Engineer: Which surface of our target, a VOC domain-containing protein from Actinomycetes, does this antibody Fv cover? Here are the sequences.

Target: MLQFTDVIIDCPDPMRLAAFYAELTGRPVKDDSTDQWAGIKFGEIELAFQRVDDYRPPNWPDDEHPKQFHLDFEVDEIEPEQRRVVALGARLRKDFIGPEGFGWQIYTDPVGHPFCLCRNKGVKWQDGKAVWPRK

Starting design: VH: EVTLKESGPALVKPTQTLTLTCTFSGFSVDSLYFEIGWIRQPPGKALEWLANIFVIDKKRYNPSLKNRLTISKDTSKNQVVLTMTNMDPVDTATYYCARLLYFNIGVWGQGTMVTVSS VL: DIQMTQSPSSLSASVGDRVTITCLASEDIYDILAWYQQKPGKAPKLLIYAADTLESGVPSRFSGSGSGTDYTLTISSLQPEDFATYYCQQSLTISTTFGGGTKVEIK

Structure prediction before any mutation:
């Protein structure tokens, strides 16, 4: 029987990238983390960071390659969180926020991995389109 | 507000061991991340990284100086200590402690000048 | 180790001039680059991180650009308080390295 236990992100510096996501999520870097492997626990699942020599970041968005995989974070309010993640070293790449303040934004983390900040709570899907809550 | 202050001797004789203390304040023991490091700058020359220490007690050293450096922390005193053995006149420099924010040096101490001479 | 080469080593300019400082990495550093300002007798201060992102409180006349191995710090209209030495730093590798510095003198 297999168990889903980890999501693993390749990076040039596991300790520092883990610290970025630890600050972002309010969760500590695991005490047994090393220069080769670092982790953050989210209940039964670990977000882990693995050192890769000759690291090359994803070629998104400049090469029009898809993101492939990315992390998604739900937030209460986009604007305060945008200011915070930029101050931590993320770069805003795309913004899909509607006039009511719902939607998502796509960032790259300090080493080029895409992640989203989303305000999706209460969204409904009708005919393949998102229908956002009213104010 | 984050502050860092270096303390230690202004004058060290060749072959002696230098001990520098960084005392920090303004970031909480509840902080999920800190990384404190040491950087030096010989007079009129470029900055050189020496060592870092993380909240989880992991340590990093400049490979060219690894055999001479020891970094440690005492979080109950808000202090990080750097020890550098076998000092030589070429080690004369201003020594800075700094708080790293992931991939950057976000806050620097004022620095302390250490002169190595007979 | 990744070598960082700054140029020029010094320059003189007048108030209001556009100043450009370059930093060349020995291999790709993927925008994991910071710029620091150091005034005489003072500790360095972070200006720009991630190659192009201004640190909070830094005047908008400072900007960073570049990619791959070639990076640039620009001061669009030099002010008297910008007399300083500027350093780049790569932190892609654990053995972080600094450029040799560029001293900017005001005429």
């Amino acid at each position: 029987m297999l168990q889903f236990t980890d999501v693993i992100i390749d990076c040039p510096d596991p300790m520092r990238l883990a610290a970025f996501y630890a600050e972002l999520t309010g969760r500590p870097v695991k005490d047994d983390s090393t220069d080769q492997w670092a982790g953050i626990k989210f209940g039964e699942i670990e977000l882990a960071f693995q050192r890769v020599d000759d690291y090359r970041p994803p070629n998104w968005p400049d090469d029009e390659h898809p993101k492939q995989f990315h992390l998604d974070f739900e937030v209460d309010e986009i604007e305060p969180e945008q200011r915070r993640v930029v101050a931590l070293g993320a770069r805003l790449r795309k913004d899909f926020i509607g006039p009511e303040g719902f939607g998502w934004q796509i960032y790259t983390d300090p080493v080029g991995h895409p992640f989203c900040l989303c305000r999706n709570k209460g969204v409904k899907w009708q005919d393949g389109k998102a229908v956002w809550p009213r104010k | 507000e984050v502050t860092l202050k270096e303390s230690g001797p202004a004058l060290v004789k060749p072959t002696q061991t230098l001990t520098l203390t960084c005392t920090f304040s303004g970031f909480s023991v509840d902080s999920l991340y800190f990384e404190i490091g040491w950087i030096r700058q010989p007079p009129g020359k470029a900055l050189e990284w020496l060592a870092n220490i993380f909240v989880i007690d992991k340590k990093r050293y400049n490979p060219s100086l690894k055999n001479r450096l020891t970094i440690s922390k005492d979080t109950s005193k808000n202090q990080v200590v750097l020890t550098m053995t076998n000092m030589d006149p070429v080690d004369t420099a201003t020594y800075y402690c700094a708080r790293l924010l992931y991939f950057n040096i976000g806050v620097w101490g004022q620095g302390t000048m250490v002169t190595v001479s007979s | 180790d990744i070598q960082m080469t700054q140029s020029p080593s010094s320059l003189s300019a007048s108030v209001g001039d556009r100043v450009t400082i370059t930093c060349l990495a020995s291999e790709d550093i993927y925008d994991i680059l910071a710029w620091y300002q150091q005034k005489p007798g003072k500790a360095p201060k972070l200006l720009i991180y991630a190659a192009d992102t201004l640190e909070s409180g830094v005047p908008s006349r400072f900007s960073g650009s570049g990619s791959g191995t070639d990076y640039t710090l620009t001061i669009s209209s030099l002010q008297p308080e910008d007399f300083a030495t500027y350093y780049c730093q790569q932190s892609l590798t654990i053995s972080t390295t600094f450029g040799g510095g560029t001293k900017v003198e005001i005429k």

Analyst: It covers two helical stretches and the neighbouring loops. I'll mark binder residues HC or LC, for heavy or light chain, and leave target residues unprefixed, numbering each chain sequentially. HC Tyr102 and HC Phe103 lie against the helix bearing Arg16, which pairs with HC Glu35. HC Arg60 forms salt bridges with Asp13 and Asp35, as LC Asp31 and LC Asp52 do with Arg91. All structures and binding effects here are computed estimates that await experimental confirmation.

Engineer: The starting design is our first template. Does HC V55F retain less affinity than it?

Analyst: No, it is predicted to retain about the same. The valine, in CDR-H2, has no steady target contact, while phenylalanine reaches Val29, and HC Tyr33 picks up Glu23. The extra packing brings no clear benefit, so the template stays.

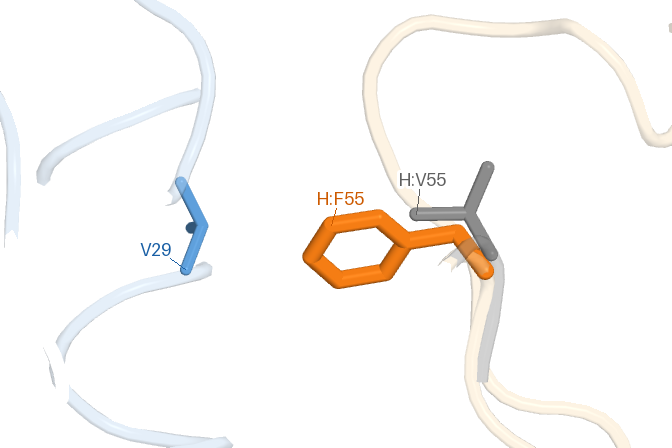
HC V55F beside Val29, with the old side chain gray, the new one orange and target residues blue. Throughout, dashed lines are the polar contacts of just the one model drawn; the text counts only contacts that most of the models share.

Engineer: Could HC Y102F, in CDR-H3, boost binding?

Analyst: Yes, it is predicted to, and this design becomes the template. Both rings rest against Ala19, Phe20, Glu23 and Leu88, and the backbone hydrogen bond to Arg16 persists, so the contacts don't explain the gain. Perhaps this largely nonpolar patch poorly repays the cost of taking a hydroxyl out of water.

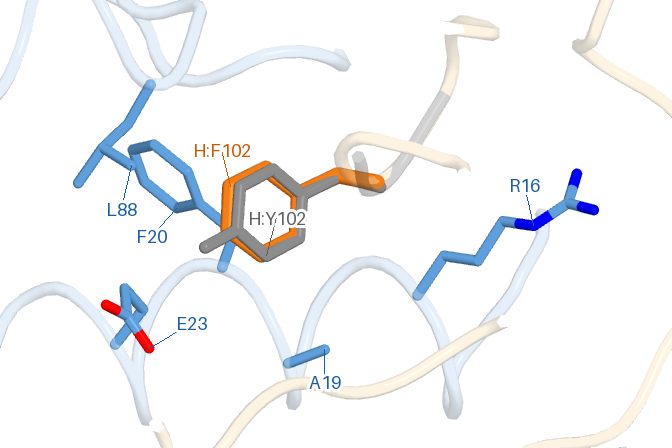
HC Y102F with Arg16, Ala19, Phe20, Glu23 and Leu88.

Engineer: Would HC Y33I/R60Y outcompete the new template?

Analyst: No, it is expected to lose by a wide margin. In the template, HC Tyr33 of CDR-H1 touches Ala19, and HC Arg60 of CDR-H2 bridges two target aspartates. This design can't be placed reliably on the target, so its contacts are unknown. Losing the positive charge may matter, but the two changes can't be separated here.

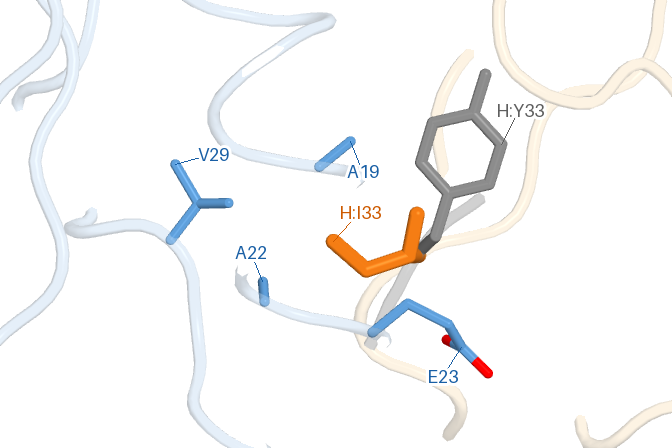
HC Y33I with Ala19, Ala22, Glu23 and Val29.

Engineer: Relative to the template, is LC S91D a tighter or a looser binder?

Analyst: Looser, by prediction. The serine, in CDR-L3, only grazes Arg16. Aspartate makes a salt bridge with it, while HC Phe103 loses contact with Asp13. Arg16 already has HC Glu35 as a partner, so a second carboxylate may cost more to bury than it returns.

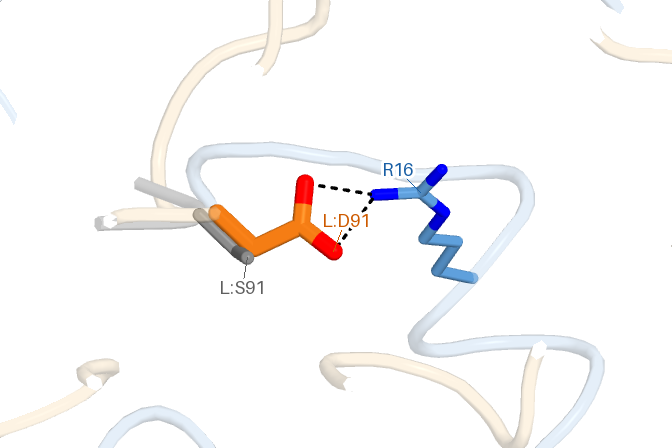
LC S91D beside Arg16.

Engineer: Can HC I56N out-bind the template?

Analyst: Yes, in the predictions it can, and the change is carried forward. Isoleucine at this CDR-H2 position leans on Met15 and Ser33. Asparagine instead lies against Asp31 and hydrogen-bonds to the backbone of Asp31 and Ser33. That target loop offers polar main-chain groups, which probably suit an amide better than a hydrocarbon.

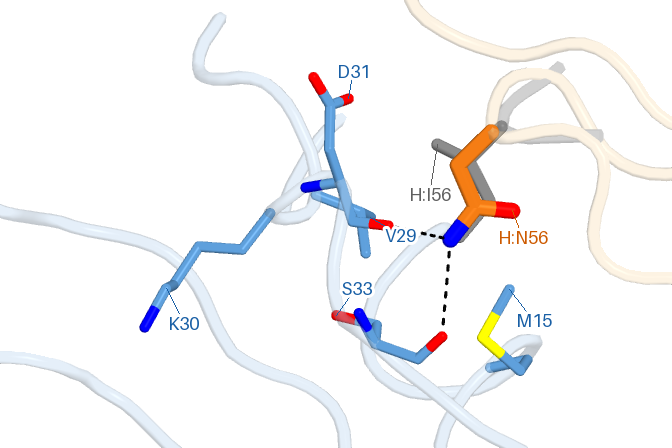
HC I56N with Met15, Asp31, Ser33 and their neighbours.

Engineer: How does HC K58F/R60Y stack up against the template, which now carries HC Y102F/I56N?

Analyst: Behind it on computed binding. In CDR-H2, HC Lys58 contacts Met15 and forms a salt bridge with Asp35. Phenylalanine touches both and adds Thr34, but has no charge. HC Tyr60 trades the arginine's salt bridges for a hydrogen bond to Asp13 and packing against Asp13, Arg16 and Asp35. Together, the rings seem a poor exchange for positive charges facing an acidic patch.

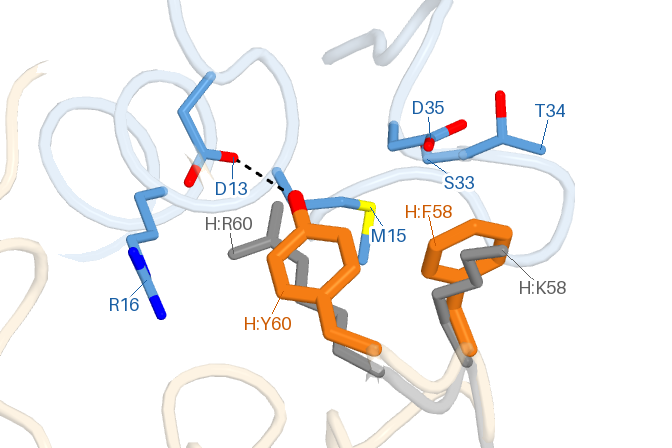
HC K58F/R60Y with Asp13, Met15, Arg16, Thr34 and Asp35.

Engineer: Does HC R60H, on its own, retain less affinity than the template?

Analyst: Yes, it is predicted to retain far less, and no dependable bound arrangement emerges. Histidine is shorter than arginine and mostly uncharged at neutral pH, so it presumably can't replace the bridges to Asp13 and Asp35. Those appear to outweigh any repulsion between the binder's arginine and nearby Arg16.

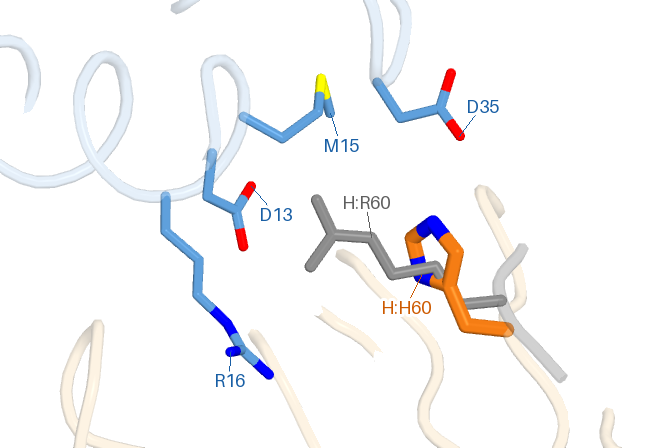
HC R60H with Asp13, Met15, Arg16 and Asp35.

Engineer: Could HC F54Y strengthen binding?

Analyst: No, modelled binding drops sharply. This CDR-H2 phenylalanine sits against Met15 and Arg16. Tyrosine keeps Met15 and hydrogen-bonds to Arg16, but HC Asn56 loses both its packing and its hydrogen bond with Asp31. Accommodating the hydroxyl may shift the binder's loop, so one new bond comes at a neighbour's expense.

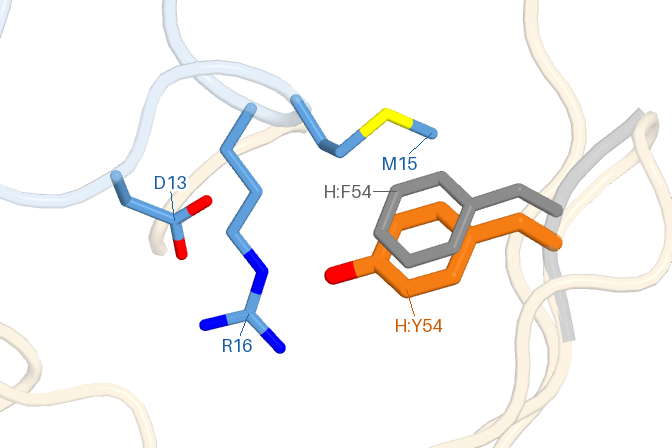
HC F54Y with Asp13, Met15 and Arg16.

Engineer: Would HC F102V outcompete the template?

Analyst: Plausibly not; the predictions have them evenly matched, so phenylalanine stays. Valine keeps Phe20, Leu88 and the backbone hydrogen bond to Arg16, but gives up Ala19 and Glu23. Elsewhere, LC Tyr49 gains Ala87 and HC Phe103 loses Leu17. With tyrosine behind and valine level, I infer that nonpolar character matters more here than a ring.

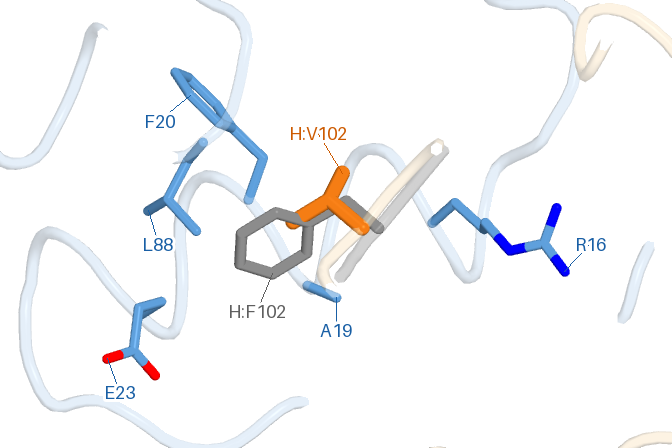
HC F102V with Arg16, Ala19, Phe20, Glu23 and Leu88.

Engineer: Is HC K58Y/F103I tighter or looser than the template?

Analyst: It is computed to be looser. HC Tyr58 replaces the salt bridge to Asp35 with hydrogen bonds. In CDR-H3, HC Phe103 nestles among Asp13, Arg16, Leu17, Pro110 and Val111, whereas isoleucine meets only Gly89. Next door, HC Phe102 shifts toward Pro110, losing Ala19, Phe20 and its hydrogen bond to Arg16. That suggests the missing ring helps seat the loop, though neither change is isolated.

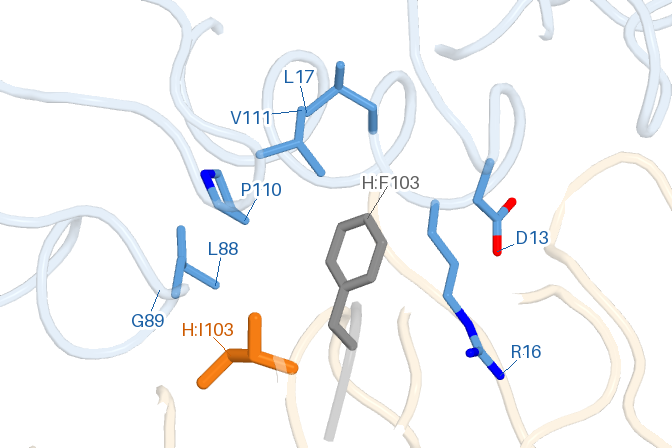
HC F103I with Asp13, Arg16, Leu17, Gly89, Pro110 and Val111.

Engineer: Can HC R60F out-bind the template?

Analyst: No, it is predicted to fall far short, and its position on the target is too uncertain to describe. Phenylalanine offers Asp13 and Asp35 neither a charge nor a side-chain hydrogen bond. As with histidine, a ring seems no substitute for the arginine's salt bridges.

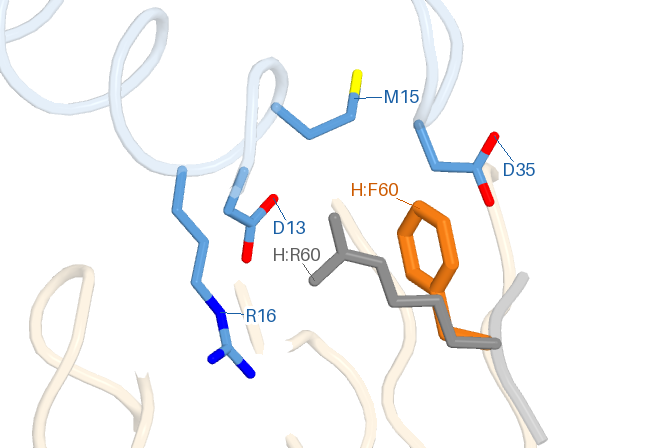
HC R60F with Asp13, Met15, Arg16 and Asp35.

Engineer: How does HC N52W compare with the template on binding?

Analyst: Far behind it, according to the predictions. The asparagine, in CDR-H2, only brushes Arg16, and the tryptophan design yields no trustworthy complex. My guess is that the bulky indole crowds the residues around Arg16. Little contact with the target need not mean spare room.

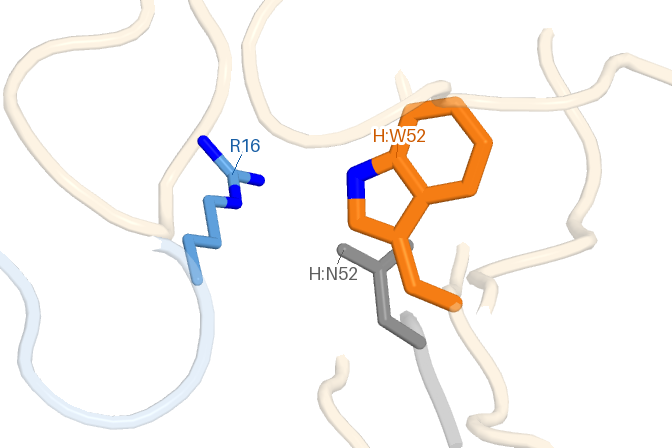
HC N52W beside Arg16.

Engineer: Does HC E35L/LC D31Y retain less affinity than the template?

Analyst: Yes, its expected affinity is much lower. HC Glu35 in CDR-H1 pairs with Arg16, and LC Asp31 in CDR-L1 with Arg91. Their replacements hardly reach those arginines. LC Ser91 and LC Thr93 gain backbone hydrogen bonds to Arg16, but HC Asn56 lets go of Asp31 and Ser33. The lost charge pairs are a likely cause, with each one's share unknown.

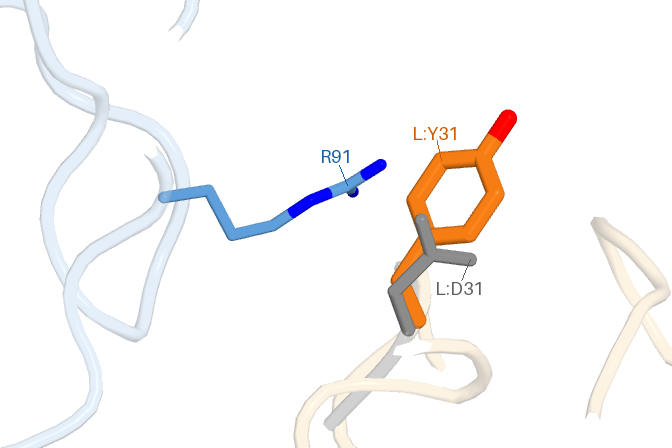
LC D31Y beside Arg91.

Engineer: Could HC N56P/F103I boost binding?

Analyst: No, it greatly reduces predicted binding. Proline can't donate the asparagine's hydrogen bonds and merely skims Met15 and Asp31. HC Ile103 again leaves the phenylalanine's site for Gly89. CDR-H1 makes new contacts with Ala22 and Glu23, but these apparently don't compensate for disturbing two loops at once.

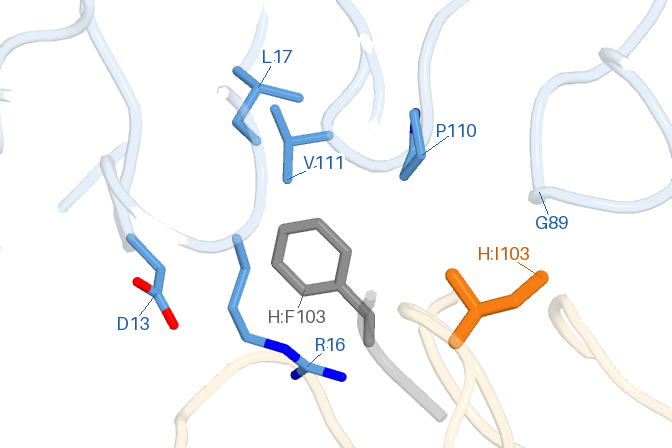
HC F103I with Asp13, Arg16, Leu17, Gly89, Pro110 and Val111.

Engineer: Would HC L32N/V55F outcompete the template?

Analyst: Yes, the predictions suggest it would, and it becomes the template. HC Leu32 in CDR-H1 lies along Gly26, Arg27 and Pro28, while asparagine just glances off Pro28. HC Phe55 again reaches Val29, unlike the valine. HC Lys58 exchanges Asp35, salt bridge included, for Thr34, and HC Phe54 loses Arg16. These contacts don't readily explain the gain. HC V55F alone is level on the starting design, so the benefit could come from HC L32N, the pairing or the changed background.

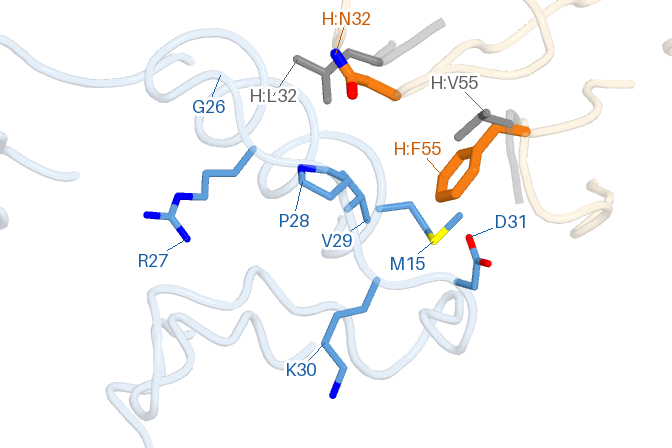
HC L32N/V55F with Gly26, Arg27, Pro28, Val29 and their neighbours.

Engineer: Which design is best overall?

Analyst: The one carrying HC L32N/V55F/I56N/Y102F, with the light chain unchanged. It is predicted to bind far better than the start, and its interface is modelled with confidence.

Final design: VH: EVTLKESGPALVKPTQTLTLTCTFSGFSVDSNYFEIGWIRQPPGKALEWLANIFFNDKKRYNPSLKNRLTISKDTSKNQVVLTMTNMDPVDTATYYCARLLFFNIGVWGQGTMVTVSS VL: DIQMTQSPSSLSASVGDRVTITCLASEDIYDILAWYQQKPGKAPKLLIYAADTLESGVPSRFSGSGSGTDYTLTISSLQPEDFATYYCQQSLTISTTFGGGTKVEIK

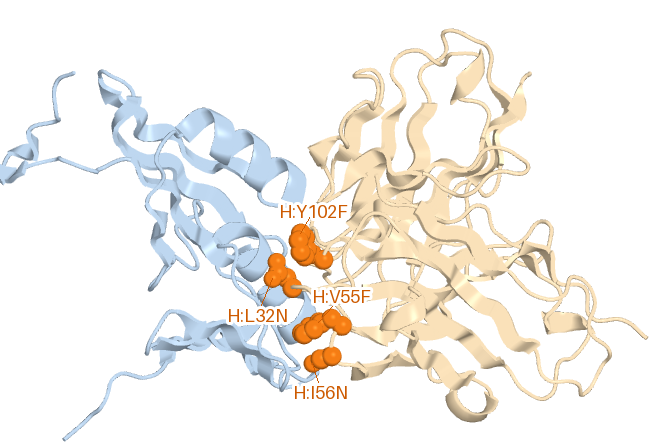
The whole final complex, with the target pale blue, the binder pale orange and the side chains that differ from the start as orange spheres.

Engineer: So what does this target want from a binder?

Analyst: The predictions favor a nonpolar core flanked by matched charges. The clearest charge preference is for HC Arg60 facing Asp13 and Asp35, whereas the HC Lys58 salt bridge appears dispensable. Acids opposite Arg16 and Arg91 also look worth keeping, as does HC Phe103 against Leu17, Pro110 and Val111, though that evidence comes from paired changes. HC position 102 does well with phenylalanine or valine against Phe20 and Leu88, HC 54 with phenylalanine on Met15, and HC 56 with asparagine bonding to the target's backbone. HC Asn32 and HC Phe55 are favored together.

The predictions argue against hydroxyls on the rings at HC 54 and 102, a ring in place of HC Arg60, tryptophan at HC 52, and an extra acid at LC 91 beside the already paired Arg16.